# Reading the interface between a minibinder and an mRNA interferase

A lysine projects from a helix of the target, an mRNA interferase from Bacillota, and meets acidic side chains on the binder. The site around it mixes hydrophobic surface, small polar residues, aspartates and loops. Every structure and binding outcome here is predicted by computation, and none has been measured.

Target sequence: MIENQIEKREEKVRILRGDLYYADLTPVIGCEQGGVRPVLIIQNDTGNRHSPTVIVAAVTSQLGKHALPTHVLLASNDYGLKDHSVVLLEQIRTIDRSRLREYIGHLDRMIMKSVDTAVSISLGLVPS

Starting binder sequence: SMERRFLERLVRDLREAKQFLQRKYDRAEAEGSKKAKEDMKVLKEMMENIQILIDYLQKKIAKL

Predicted starting complex, target first:
Amino acid sequence: MIENQIEKREEKVRILRGDLYYADLTPVIGCEQGGVRPVLIIQNDTGNRHSPTVIVAAVTSQLGKHALPTHVLLASNDYGLKDHSVVLLEQIRTIDRSRLREYIGHLDRMIMKSVDTAVSISLGLVPS
Amino acid sequence: SMERRFLERLVRDLREAKQFLQRKYDRAEAEGSKKAKEDMKVLKEMMENIQILIDYLQKKIAKL
């Protein structure tokens, strides 16, 4: 009993780059992705450990035919998502950690390389 | 140049990601379940999208 309480405290989930969470993105304006929806944590882990905010990219299950180079397709079965989804690296937001809801899953380190490229393109780090 | 090296690193990383997905695809093909076959479709699409990014970056590198 007492030992389980200590283990529960030490097992507190840490936010890591590459994690998928549900997050409440309300309120939003215009074409911004809103509501409670999946987000991908893209902030570095030093920031995740020490900052009251996190940097995220919105995730949608609406698979359009015109993929942008800032989009990363995810298979639902590999990451705990209900549907095949797209990470939108052009919809980056800094949000308070309290907006995070349930943990969904974690992307493979290798798939995060695609995310890194999409972020670099979105933020203009790939020369024109 | 540093710009060329940065782009070449991105291409190398994307190729590694594509190879990783190819291994997942091959594993799913060996399993052969209905779910695995559905996974194969998405994995192939992911690899195709990565190849598009590789081609895009290589065109940028060629213009340096």

The 64-residue binder touches the target with two helices. Each design adds one binder mutation to the running best, which at first is the starting sequence. Every residue numbered above 64 belongs to the target.

## The first helix and the target's C-terminal region

What does E3M do near the binder's N terminus?

Predicted affinity is far higher, and this design becomes the running best. Both glutamate and methionine lie against target P127, but an uncharged, hydrophobic side chain probably suits the proline ring better. Elsewhere, binder A17 gains contact with target M110, while binder D39 loses its hydrogen bond to target N77.

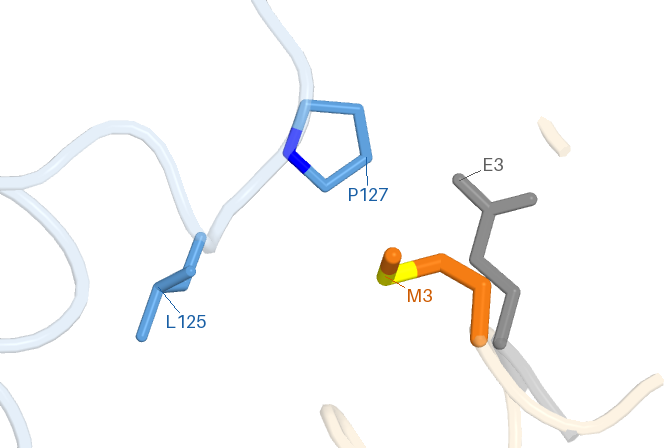
E3M is shown beside target L125 and P127, with the old side chain in gray, the new one in orange and target residues in blue. Throughout, dashed lines are the polar contacts of just the one model drawn; the text counts only contacts that most of the models share.

How does F6R, one turn along the helix, compare?

It ranks lower and is not kept. Binder F6 rests against target L125, whereas arginine hydrogen-bonds to that residue's backbone. The bond between binder D39 and target N77 also returns, but these polar gains apparently do not repay the loss of a ring against a leucine.

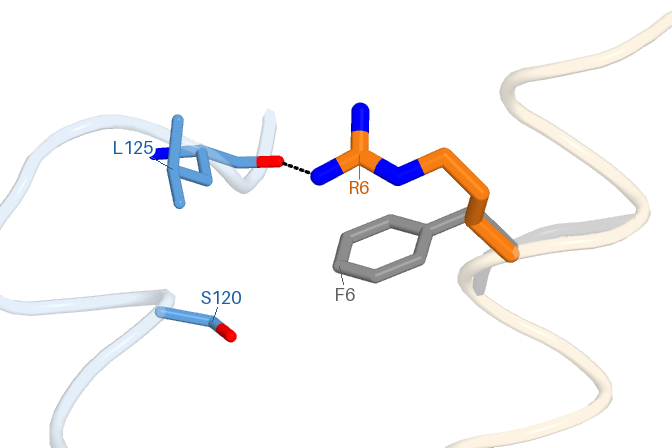
F6R is shown with target S120 and L125.

What follows from D13N in the middle of the first helix?

The design is predicted to bind far worse, so the aspartate stays. Binder D13 touches target K113 and forms a salt bridge with it, which neutral asparagine cannot do. However, this variant cannot be placed reliably on the target, so no new contacts are available to explain the drop.

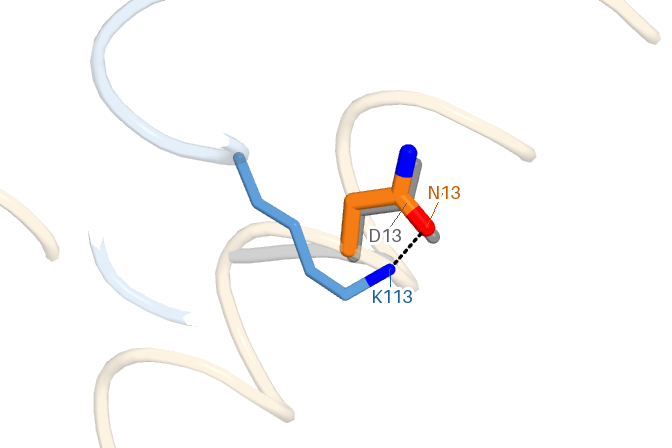
D13N is shown with target K113.

## The second helix and the surface around target A75

What happens with D39Y on the second helix?

Predicted affinity increases greatly, and D39Y joins E3M in the running best. The aspartate only grazes target N77. Tyrosine lies across target A75, N77 and D78 and hydrogen-bonds to D78, so it plausibly helps by covering more surface while removing a negative charge near an acidic residue. Binder K60 also gains a hydrogen bond to the backbone of target P127, although binder A17 loses touch with target M110.

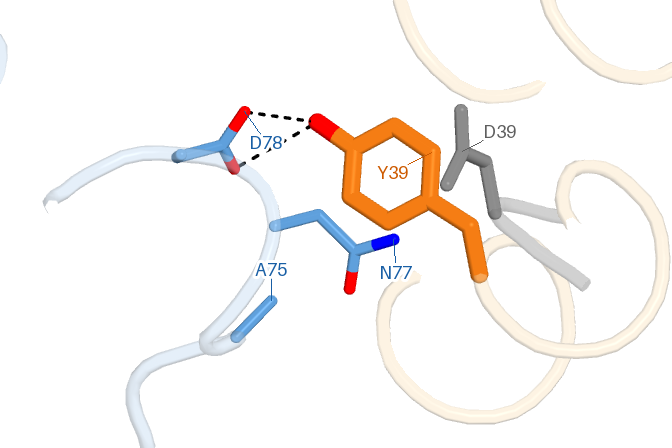
D39Y is shown with target A75, N77 and D78.

Where does V42K, a turn farther on, rank?

It ranks far lower, and valine is retained. Binder V42 nestles against target L73, A75 and H84. Lysine keeps the last two and hydrogen-bonds to target S76 and N77, but gives up L73. Its neighbors shift too: binder Y39 loses target A75, binder E45 trades target L73 for a hydrogen bond to H84, and binder M46 gains target L74 and A75. A long, charged side chain seems to disturb a spot suited to a compact, nonpolar one.

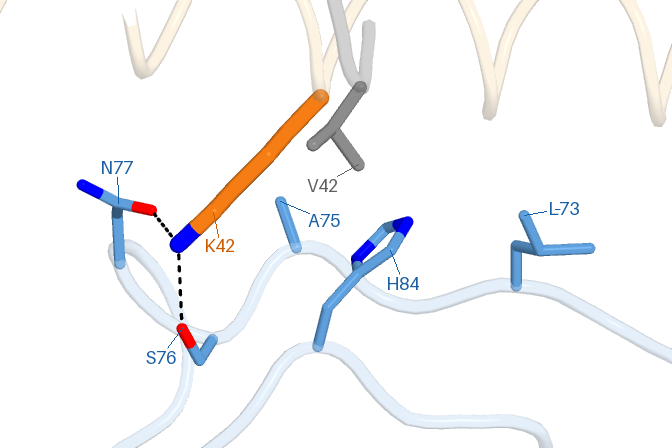
V42K is shown among target L73, A75, S76, N77 and H84.

## Beside the target's C-terminal tail

How does the binder respond to L10V on its first helix?

Predicted affinity decreases, leaving the running best unchanged. Binder L10 only brushes target T117, S120 and V126, while valine settles against T117. Meanwhile, binder F6 loses target L125 and binder L14 loses target S114, which suggests that the shorter, beta-branched residue alters how the helix sits.

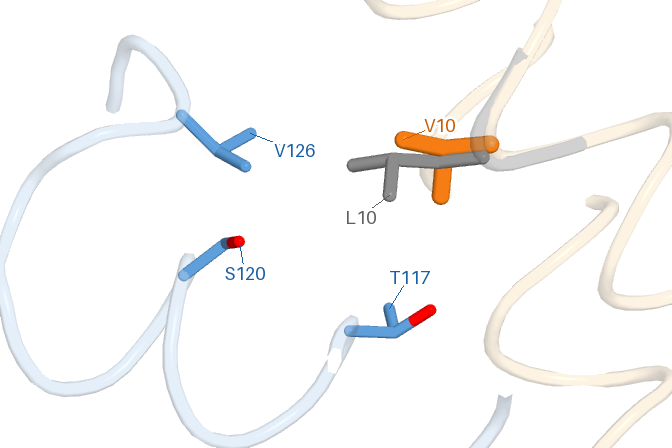
L10V is shown with target T117, S120 and V126.

What is the effect of K60L near the end of the second helix?

The design ranks about the same and is not adopted. Binder K60 touches target S128 and hydrogen-bonds to the backbone of P127 and S128, whereas leucine scarcely reaches V126 and P127. Binder L14, Y56 and L57 also lose contacts. The bonds to the tail may be worth little, as is common at an exposed chain end.

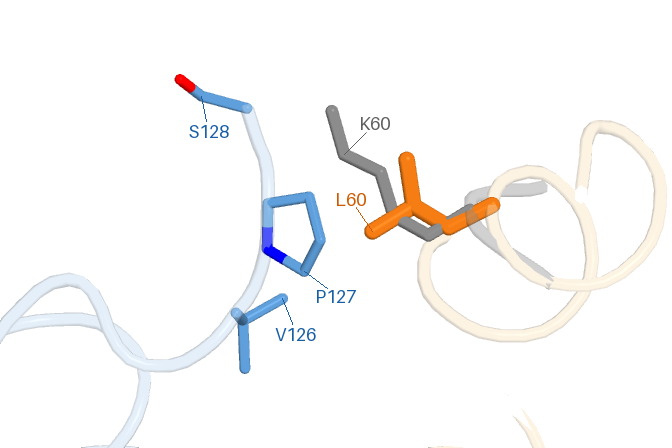
K60L is shown with target V126, P127 and S128.

## The target's charged side chains

What does Y39Q do opposite target D78?

Predicted affinity is far lower, so tyrosine remains. Glutamine still hydrogen-bonds to target D78 but lacks the ring's close fit against A75, N77 and D78. Binder K60 also slips away from target S128. The hydrogen bond alone appears insufficient at position 39.

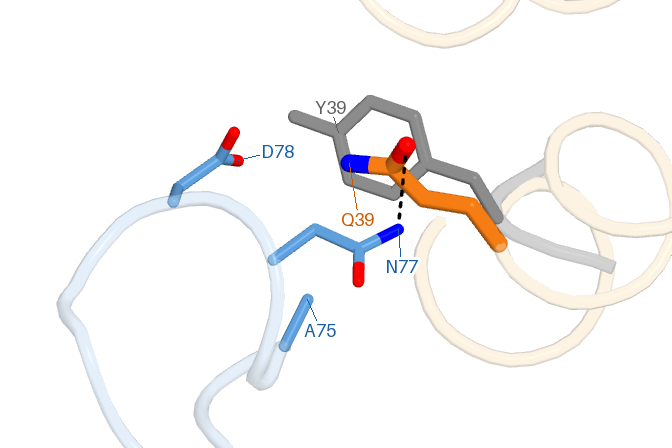
Y39Q is shown with target A75, N77 and D78.

How does D13W fare opposite target K113?

It is predicted to bind far worse and is set aside. Tryptophan leans on target K113 and D116, but the aspartate's salt bridge to K113 is gone. A bulky aromatic group is probably a poor match for this charged surface, where a small polar residue can pair with the lysine.

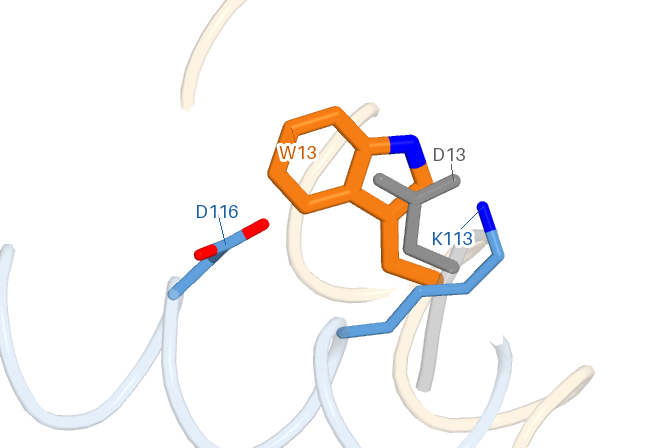
D13W is shown with target K113 and D116.

What comes of K24A, farther along the first helix?

This design ranks far lower, and the running best keeps its lysine. Binder K24 forms salt bridges with target D78 and D108, and alanine has neither the charge nor the reach to replace them. Their loss is a reasonable explanation, though an uncertain one, because the prediction gives no dependable bound arrangement for the variant.

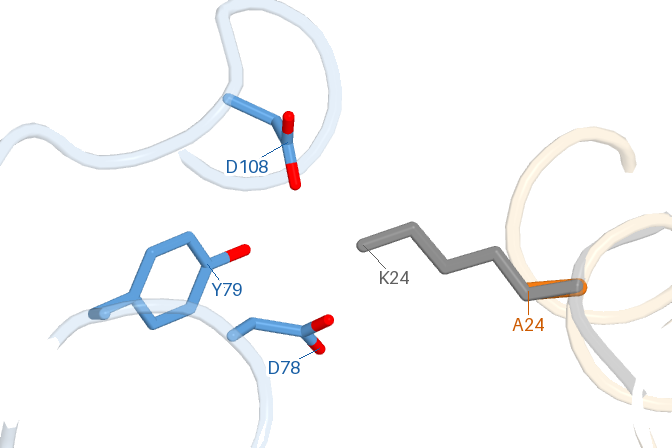
K24A is shown with target D78, Y79 and D108, with the variant laid onto the earlier design's pose.

Where does Y39L stand against the running best?

Predicted affinity decreases sharply, and the mutation is dropped. Leucine touches only target N77, giving up tyrosine's contact with A75 and D78 and its hydrogen bond to D78. Binder K60 also loses its bond to the backbone of target P127. Taken with aspartate and glutamine, this suggests that the position benefits from a broad ring and a polar tip together.

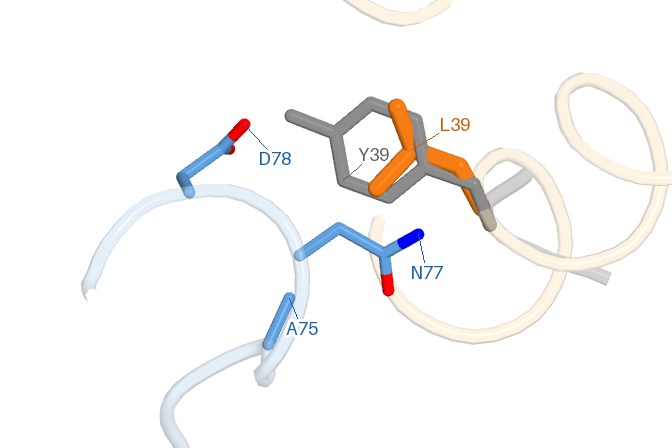
Y39L is shown with target A75, N77 and D78.

## Around target P69, the K113 helix and the tail

What changes with Y56Q on the second helix?

Predicted affinity is about level, and the running best stands. Binder Y56 lies against target I121, while glutamine finds no lasting partner. Nearby, binder L57 loses target V126, and binder K60 moves from target S128 to V126. The ring's contact seems dispensable in this setting.

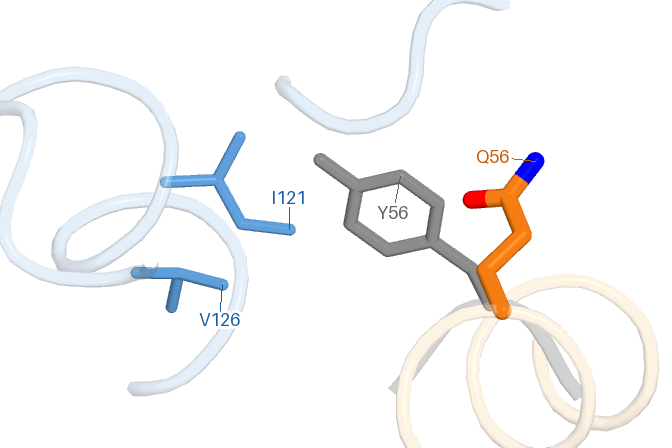
Y56Q is shown with target I121 and V126.

How does L53Q, one turn back, turn out?

The design is predicted to bind better and becomes the running best, carrying E3M, D39Y and L53Q. Leucine touches target P69. Glutamine fits against target P69, S114 and T117, and hydrogen-bonds to the backbone of P69 and S114 as well as the S114 side chain. Its amide can both donate and accept hydrogen bonds, which probably suits this gap between a loop and a helix.

Binder A17, I50 and I52 also gain contact with target M110, S114 and P69, respectively. In exchange, binder F6 loses target L125, binder E45 loses target L73, and binder K60 loses its backbone bond to target P127.

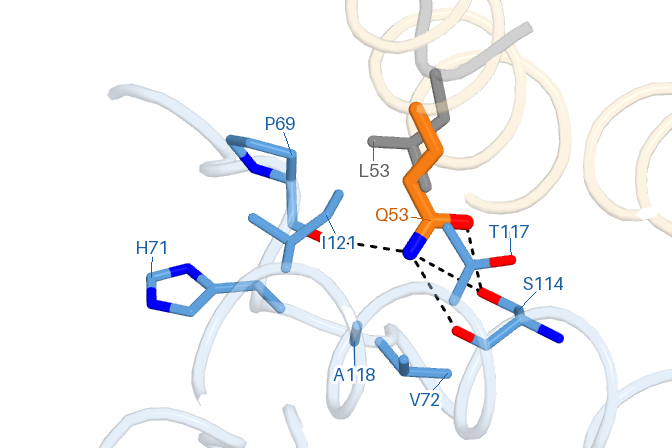
L53Q is shown among target P69, H71, V72, S114, T117, A118 and I121.

What does K60N do in this background?

It ranks lower, so lysine is kept. Binder K60 now touches target V126 and S128, while asparagine reaches only V126. Shorter reach might matter, but leucine also lost S128 at no clear cost in the earlier background, so the contacts do not fully explain the result.

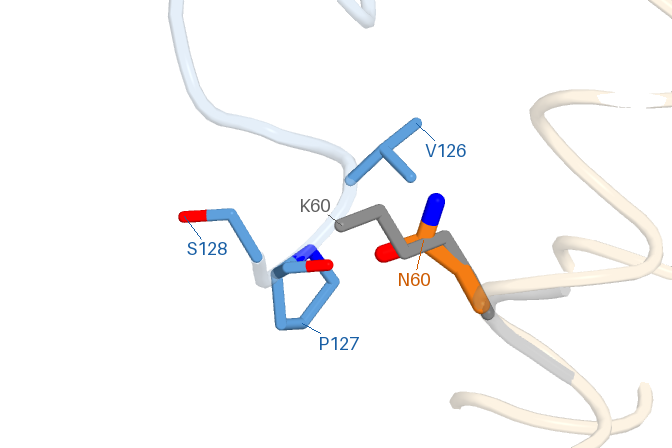
K60N is shown with target V126, P127 and S128.

What happens when D13N is made with binder Y39 and Q53 in place?

Predicted affinity is essentially unchanged, and D13 stays in the running best. Asparagine remains against target K113, with a hydrogen bond replacing the salt bridge. The same mutation ranked far lower before D39Y and L53Q were present. Perhaps the added contacts now hold the binder in place well enough for a neutral partner to serve.

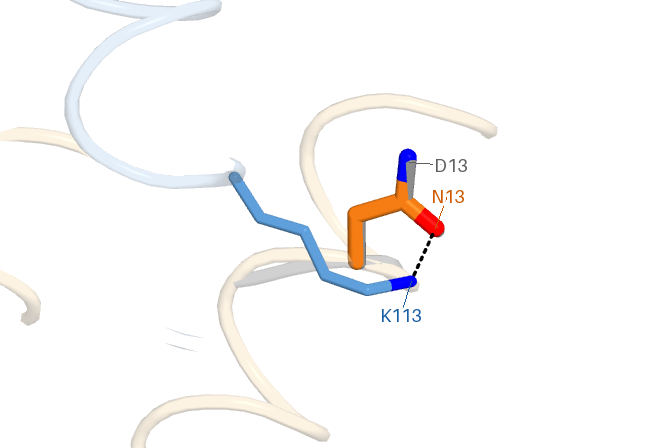
D13N is shown with target K113.

How does I52A on the second helix compare?

It is predicted to bind about as well and is not carried forward. Binder I52 touches target P69, whereas alanine makes no consistent target contact. Binder Q53 also loses its snug fit against P69. The hydrogen bonds of Q53 persist, which may be why the mutation is tolerated.

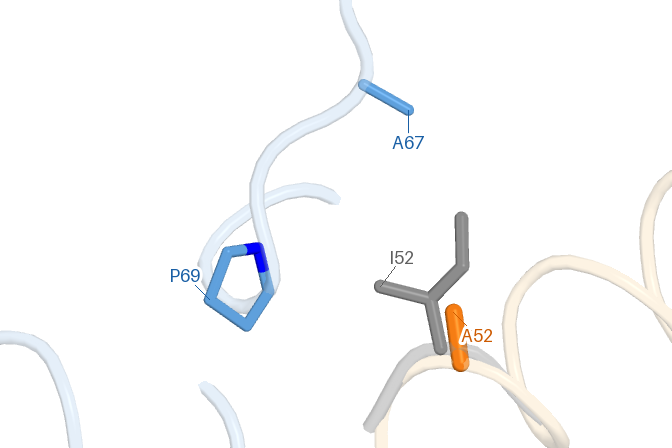
I52A is shown with target A67 and P69.

What is the result of L57F?

Predicted affinity is far lower, and leucine is retained. Binder L57 sits against target T117 and V126, and phenylalanine keeps both while adding I121. Binder N49 gains a hydrogen bond to the backbone of target L73, but binder L7, A17 and V42 lose target V126, M110 and L73, respectively. The larger ring may act as a wedge that shifts both binder helices.

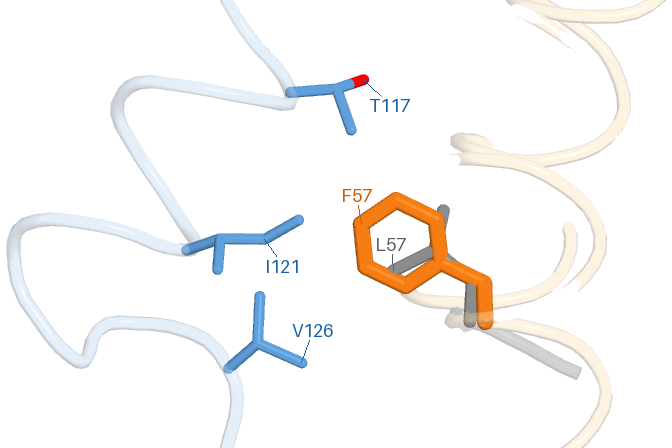
L57F is shown with target T117, I121 and V126.

Where does K60Q rank?

It ranks about even with the running best, which stays as it is. Glutamine keeps lysine's contact with target V126 and loses S128. Asparagine has the same pattern yet ranks lower, so these contacts cannot separate the two. Glutamine's greater tendency to form helices is one possible reason.

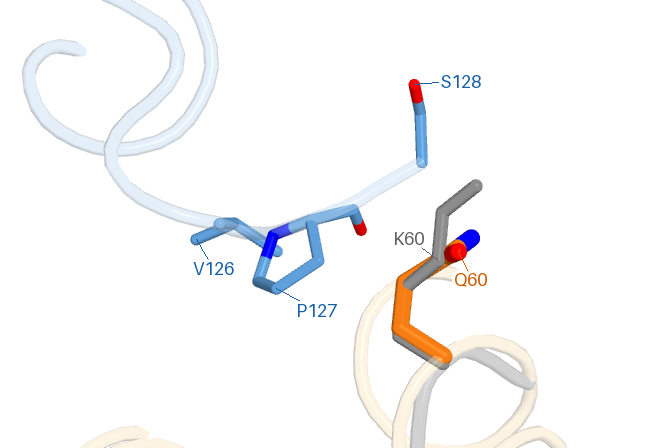
K60Q is shown with target V126, P127 and S128.

## The whole interface

The best design overall combines E3M, D39Y and L53Q. It is predicted to bind far better than the start, and its interface is modelled with confidence.

Final binder sequence: SMMRRFLERLVRDLREAKQFLQRKYDRAEAEGSKKAKEYMKVLKEMMENIQIQIDYLQKKIAKL

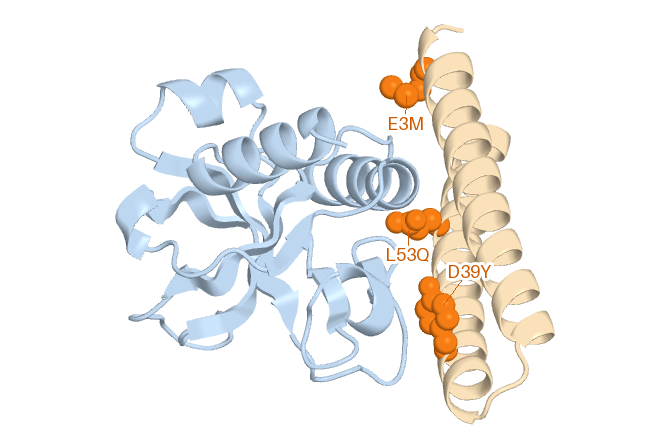
The final complex is shown with the target in pale blue, the binder in pale orange and the side chains that differ from the start as orange spheres.

On the binder's first helix, the predictions favor hydrophobic residues toward the target's tail: methionine at 3 against target P127, phenylalanine over arginine at 6, and leucine over valine at 10. Farther along, they favor a small polar partner for target K113 at position 13, most dependably aspartate, and lysine at 24 to meet target D78 and D108.

On the second helix, they favor tyrosine at 39 across target A75, N77 and D78, and compact valine at 42 beside target L73. Glutamine is preferred at 53 to link target P69 and S114, and leucine at 57 against target T117 and V126. Binder positions 52, 56 and 60 are more forgiving, although asparagine at 60 ranks lower.

The predictions argue most strongly against large rings at binder positions 13 and 57, lysine at 42, trimming the lysine at 24, and replacing the tyrosine at 39 with a side chain that offers only a hydrogen bond or only hydrophobic contact.